The target is a ChsH2 rubredoxin-like zinc ribbon domain-containing protein from Pseudomonadota.

Target sequence: MEKLFVQKCSNCNKFTFPKKYFCSECGNTEFEAISINEGKVEEISVIRHMLGQKDWKPRKIANIKTALGIYITAGIEDAAQVGDALYIYSDNGAPIGKLIEEK

Starting minibinder: NVYEKFKELLILLFGEEYEEEFDEVLGSYSEKELETIMRMFEKQGGAIEAIFAFYIQLVPSPEEIENDPELKAMYEKMISNYSNIMKELNQ

This is the structural model for those sequences.
């Protein structure tokens, strides 16, 4: 499991995810990577087909609201529901959310 | 119409030569599903940036791209088109 990074604009400090060519606020092209690891499921959907990928299997996805006020669109496990707290990480560049388990 | 909005964005990113594939992809969704996905992308800071990032972040591994010349050419075109779009918007 790899850390998931969001991008903070070096000029105006706006947070964004995923990395963009330009800051949508000020047009700056340089960003600082900030690690993020948690968020809350706000909405759920399914990606049924991916352009150019014939072996794609439908995958559950969510927009996950983070404490930084930005959203991460990530693959989630079937058990995850709206309102759940998720641990967020990167898997080969893909954002993934898993339910946070209590001991 | 959210279907047509998605299709227009895909044409901007990939070009018109893939239009038949866009209809195949988008046709697998209900209107409600497309609305939900579009809303997710817009919440990430803009639809065209979100779609580009979605394909970059959720695309096959570098190994899979290198082993499929047609897929590689498609993604290279998308990257080039996106760069040009962002330069024009930032002028």
């Amino acid at each position: 499991m790899e850390k998931l990074f969001v991008q903070k604009c070096s000029n105006c400090n706006k947070f964004t995810f995923p990395k963009k060519y330009f800051c949508s606020e000020c047009g700056n092209t340089e960003f600082e990577a900030i690690s993020i690891n948690e968020g809350k499921v706000e909405e759920i959907s399914v990606i049924r087909h991916m352009l150019g990928q014939k072996d794609w299997k439908p995958r559950k996805i969510a927009n996950i609201k983070t404490a930084l006020g930005i959203y991460i669109t990530a693959g989630i496990e079937d058990a995850a529901q709206v309102g759940d707290a998720l641990y967020i990480y990167s898997d080969n560049g893909a954002p993934i959310g898993k339910l946070i388990e209590e001991k | 119409n959210v279907y047509e909005k998605f299709k227009e964005l895909l044409i901007l990113l990939f070009g018109e030569e893939y239009e038949e594939e866009f209809d195949e992809v988008l046709g697998s969704y209900s209107e409600k599903e497309l609305e939900t996905i579009m809303r997710m992308f817009e919440k990430q800071g803009g639809a065209i940036e979100a779609i580009f990032a979605f394909y970059i972040q959720l695309v096959p591994s570098p190994e899979e791209i290198e082993n499929d010349p047609e897929l590689k050419a498609m993604y290279e075109k998308m990257i080039s088109n996106y760069s040009n779009i962002m330069k024009e918007l930032n002028q």

All structures and binding changes here are computational predictions, not laboratory measurements.

## Variant 1

Tyr82→His is computed to be neutral relative to the parent, meaning the best design so far, here the starting one. Neither side chain makes steady target contact from the binder's helix 6. Binder Gln57 picks up target Phe17 and Pro95 without evident benefit, and Tyr82 stays.

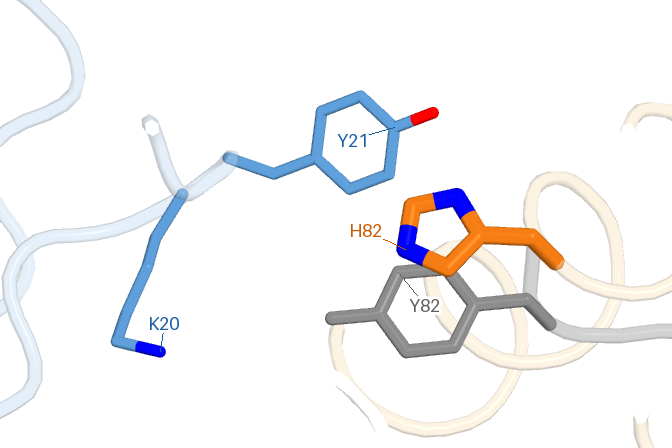
Tyr82→His, with the old side chain gray, the new one orange, and target Lys20 and Tyr21 blue. These views use one predicted model apiece and draw its polar contacts as dashes; the description keeps to bonds found in a majority of the models.

## Variant 2

Ile79→Asn is also computed to be neutral and is not kept. This helix 6 position has no lasting target contact with either residue, which probably explains why it tolerates a polar amide.

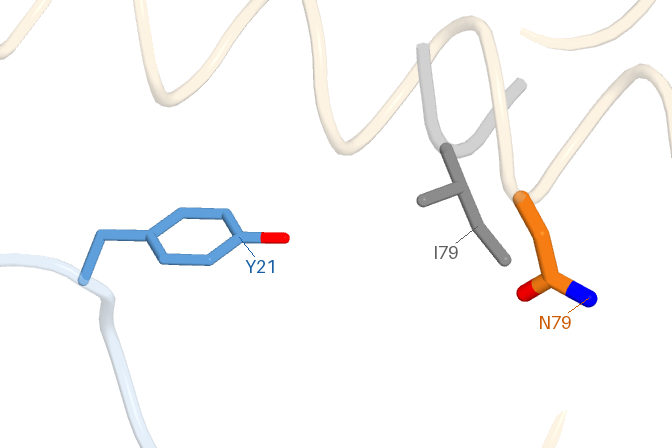
Ile79→Asn, shown with target Tyr21.

## Variant 3

For Glu49→Ser, the computed effect is negligible. The helix 4 glutamate only grazes target Lys20, and serine grazes Lys20 and Pro18, so there is apparently no firm salt bridge to lose. The parent is unchanged.

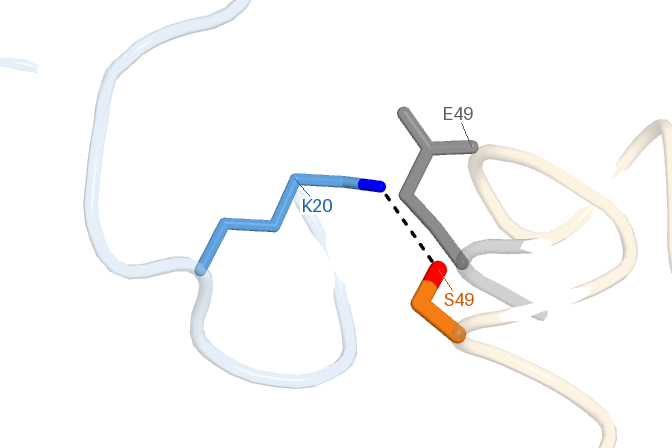
Glu49→Ser, shown with target Lys20.

## Variant 4

Tyr29→Arg is computed to be unfavorable and is dropped. From a binder loop, tyrosine lies against target Ile47 and Arg48 and hydrogen-bonds to the backbone of Arg48 and His49. Arginine cannot be placed reliably, so repulsion from Arg48 is only a plausible explanation.

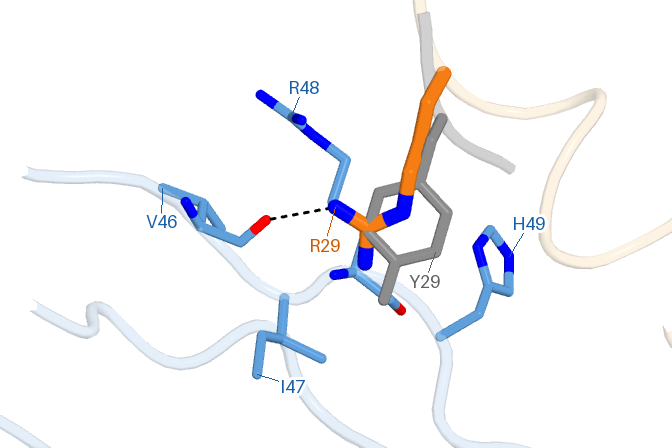
Tyr29→Arg, with target Val46 through His49.

## Variant 5

Leu58→Phe is computed to be strongly favorable and gives a new parent. Leucine, in helix 4, rests on target Ala94 alone. Phenylalanine also reaches target Trp56, Arg59 and Pro95, and adds a backbone hydrogen bond with Gln53, while binder Gln57 gains contact with Pro95. The larger ring probably fills space that leucine leaves open.

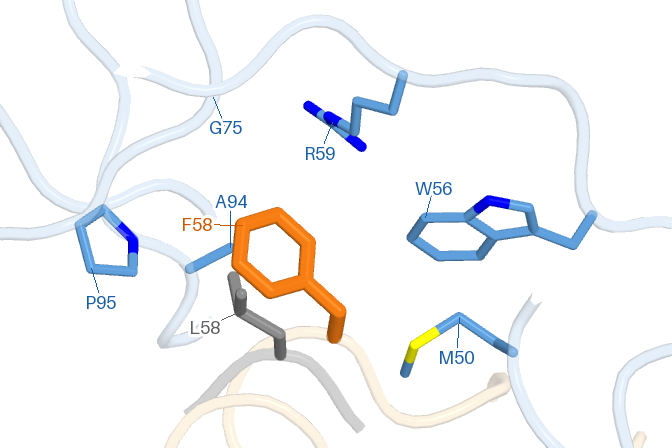
Leu58→Phe, with target residues including Trp56, Arg59, Ala94 and Pro95.

## Variant 6

Against this Phe58 parent, Glu33→Ile/Ser83→Pro is computed to be strongly unfavorable. Glu33, in helix 3, forms a salt bridge with target Arg48, whereas isoleucine merely brushes target Ser45. Proline loses serine's faint contact with target Tyr21 and may distort helix 6. Either substitution could be responsible, and neither is kept.

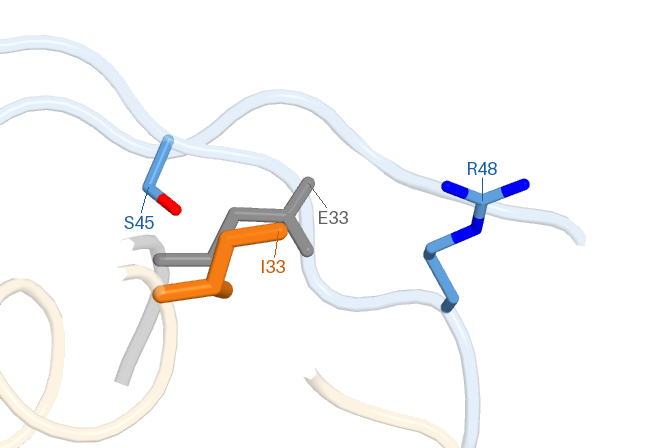
Glu33→Ile, with target Ser45 and Arg48.

## Variant 7

On its own, Glu33→Lys is computed to be very unfavorable. The lysine's placement is uncertain, but a positive side chain cannot replace glutamate's salt bridge to target Arg48 and may be repelled. Glu33 stays.

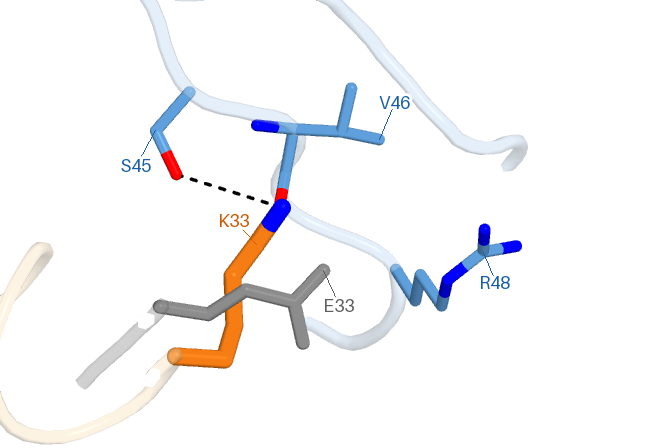
Glu33→Lys, with target Ser45, Val46 and Arg48.

## Variant 8

Glu33→Met is likewise computed to be strongly unfavorable and is discarded. Methionine still lies against target Arg48, but the salt bridge is gone, as are a few contacts elsewhere, including binder Phe54 with target Ile61. Packing alone seems unable to replace the charge pair.

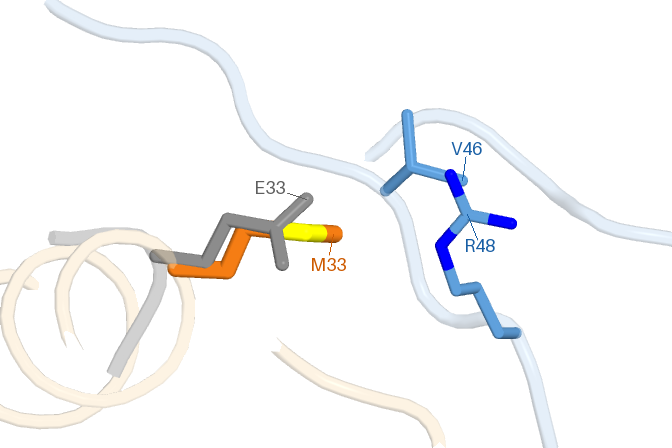
Glu33→Met, with target Val46 and Arg48.

## Variant 9

The computed effect of Phe54→Leu/Pro60→Ala is highly unfavorable. Phe54, in helix 4, spans target Ile47, Met50, Trp56 and Ile61, of which leucine retains only Ile61. In the following loop, alanine loses proline's contact with target Gln53. Reduced hydrophobic coverage is a likely cause, though the two effects cannot be separated. The parent stands.

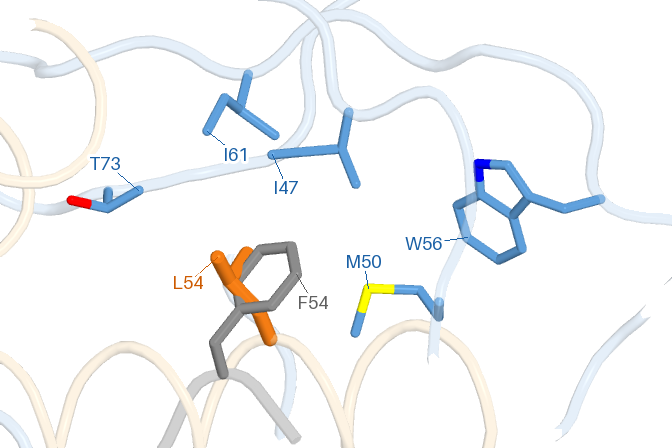
Phe54→Leu, with target Ile47, Met50, Trp56, Ile61 and Thr73.

## Variant 10

Tyr29→Gln is computed to be favorable and is carried forward. In the current parent, tyrosine contacts target Arg48 and hydrogen-bonds to its backbone. Glutamine does both and also bonds to the backbone of target Val46, perhaps because its amide suits exposed main-chain groups. Binder Glu33 and Thr36 gain contacts with target Ser45, although binder Ser28 loses its backbone hydrogen bond with Arg48.

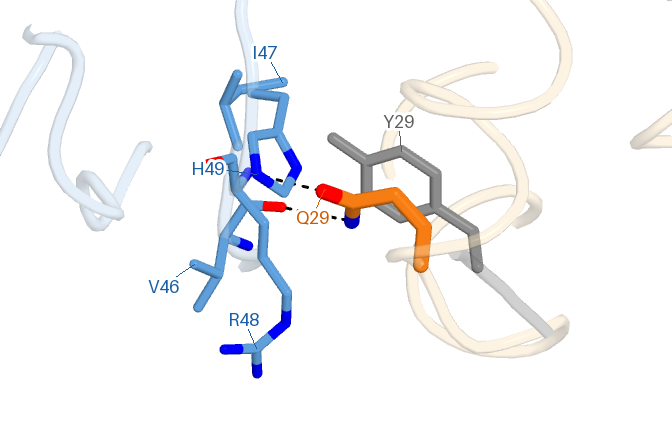
Tyr29→Gln, with target Val46 through His49.

## Variant 11

Together, Phe22→Ile/Ala53→Asp are computed to be favorable, and both enter the parent. Position 22, in helix 2, contacts target Leu51 before and after, now joined by binder Tyr18. In helix 4, aspartate keeps alanine's contact with target Pro18 and adds a salt bridge to target Lys20. That bridge is an appealing explanation, but neither substitution is tested alone.

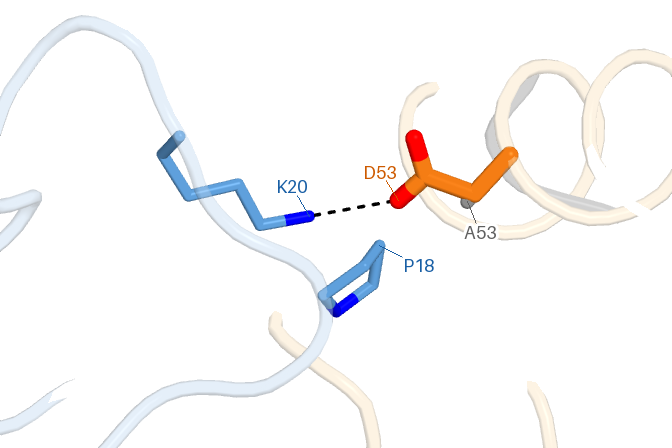
Ala53→Asp, with target Pro18 and Lys20.

## Variant 12

Ile22→Val is computed to be neutral, so isoleucine remains. Valine still reaches target Leu51, suggesting that this contact accepts hydrophobic side chains of different sizes.

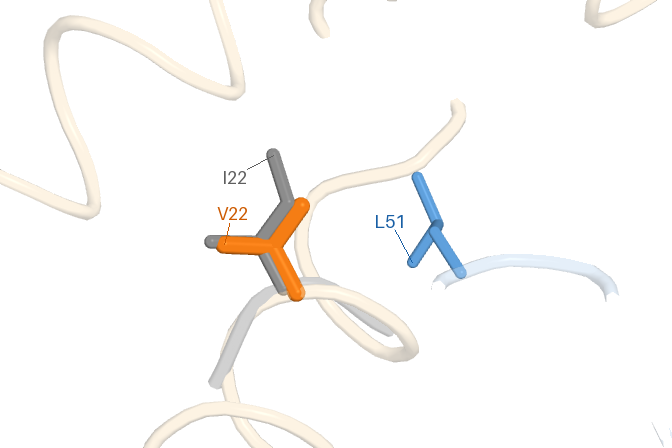
Ile22→Val, shown with target Leu51.

## Variant 13

Val25→Ile/Gln29→Asp is computed to be unfavorable and is set aside. Isoleucine, in helix 2, preserves valine's contacts with target His49 and Leu51. Aspartate loses glutamine's hydrogen bonds to the target backbone and only skims Arg48. Its shorter reach and lack of a donor may be the problem, although Ile25 could contribute.

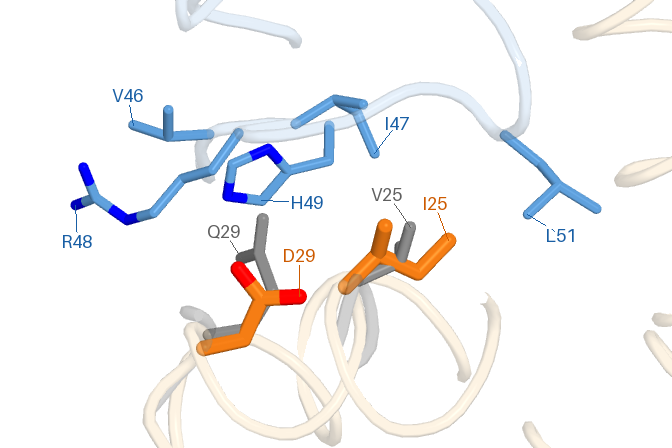
Val25→Ile/Gln29→Asp, with target Val46 through His49 and Leu51.

## Variant 14

With Glu21→Asp, computed binding is essentially unchanged. Either acid makes only glancing contact with target Leu51 from helix 2, so length seems to matter little. The parent keeps Glu21.

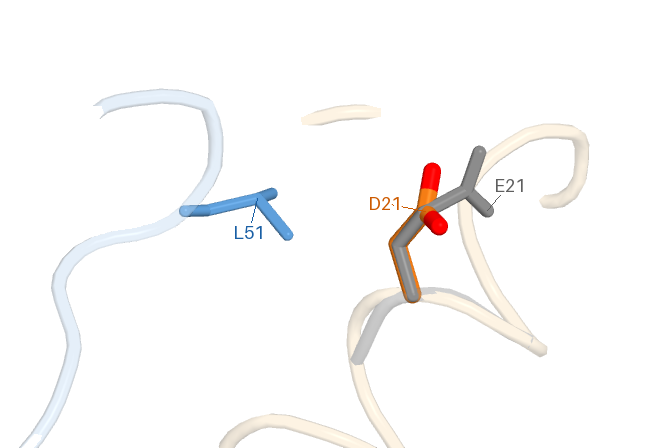
Glu21→Asp, shown with target Leu51.

## Variant 15

Val25→Leu/Met74→Asn is computed to be strongly unfavorable and is rejected. Leucine keeps target His49 and Leu51 and adds Met50. In helix 6, Met74 covers target Leu51 and Gly52, while asparagine hardly reaches Gly52. Losing nonpolar cover on this target loop is a likely cost, but crowding by Leu25 is not excluded.

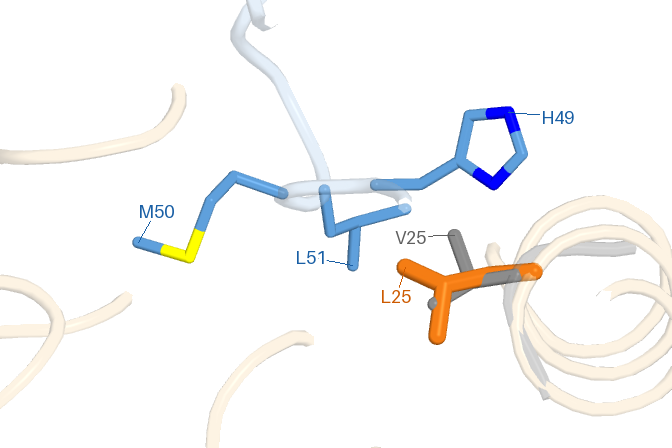
Val25→Leu, with target His49, Met50 and Leu51.

## Variant 16

The computed result for Gln44→Glu is neutral. From helix 3, glutamine hydrogen-bonds to both the backbone and side chain of target Thr73. Glutamate keeps only the backbone bond but meets target Phe17, and binder Tyr82 and Met86 gain contact with target Tyr21. These changes may offset each other, and Gln44 stays.

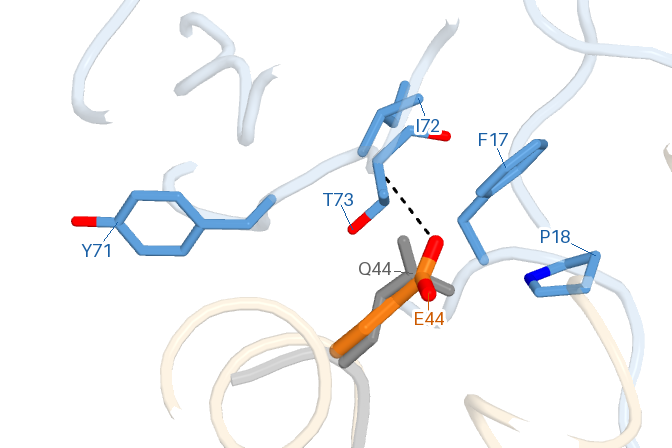
Gln44→Glu, with target residues including Phe17, Pro18 and Thr73.

## Variant 17

Glu33→Asp/Pro60→Tyr is computed to be unfavorable, and neither is kept. Aspartate retains the charge but loses both the salt bridge to target Arg48 and the backbone hydrogen bond with Ser45, suggesting that reach matters too. Tyrosine loses proline's contact with target Gln53, so the cost cannot be assigned to position 33 alone.

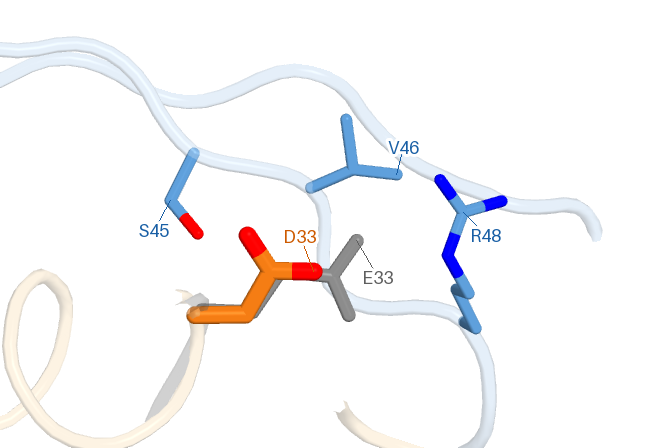
Glu33→Asp, with target Ser45, Val46 and Arg48.

## What the predictions favor

The best design is variant 11, carrying Phe22→Ile/Tyr29→Gln/Ala53→Asp/Leu58→Phe, a combination computed to be strongly favorable relative to the start.

Final sequence: NVYEKFKELLILLFGEEYEEEIDEVLGSQSEKELETIMRMFEKQGGAIEAIFDFYIQFVPSPEEIENDPELKAMYEKMISNYSNIMKELNQ

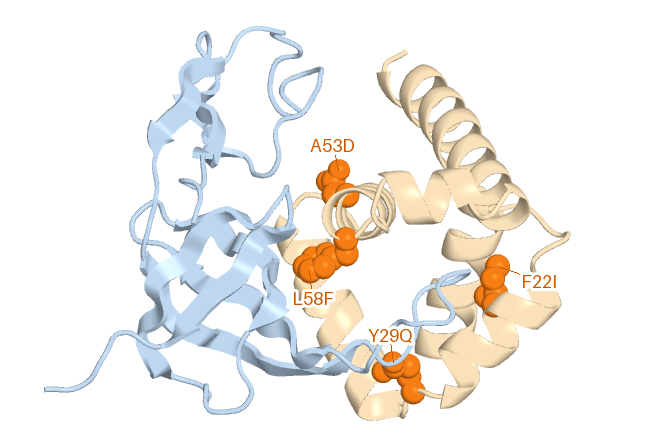
The final complex, with the target pale blue, the binder pale orange, and side chains that differ from the start as orange spheres.

Single substitutions give the clearest preferences. The predictions favor phenylalanine at binder position 58 against target Trp56, Arg59, Ala94 and Pro95, glutamate at 33 to pair with target Arg48, and glutamine at 29 to hydrogen-bond with the target backbone at Val46 and Arg48.

Paired substitutions suggest, less firmly, keeping binder Phe54 on the hydrophobic patch around target Ile47, Val25 and Met74 around target Leu51, Pro60 against target Gln53, and Asp53 opposite target Lys20. Binder Met40 lies across the target's strands, and binder Arg39 and Lys43 pair with target Glu43 and Glu42, but these positions are untested.

The predictions argue against nonpolar or positive residues at binder position 33 and arginine at 29, and more tentatively against aspartate at either, a smaller residue at 54 or a polar one at 74. The single substitutions tried at 21, 22, 44, 49, 79 and 82 leave predicted binding about the same.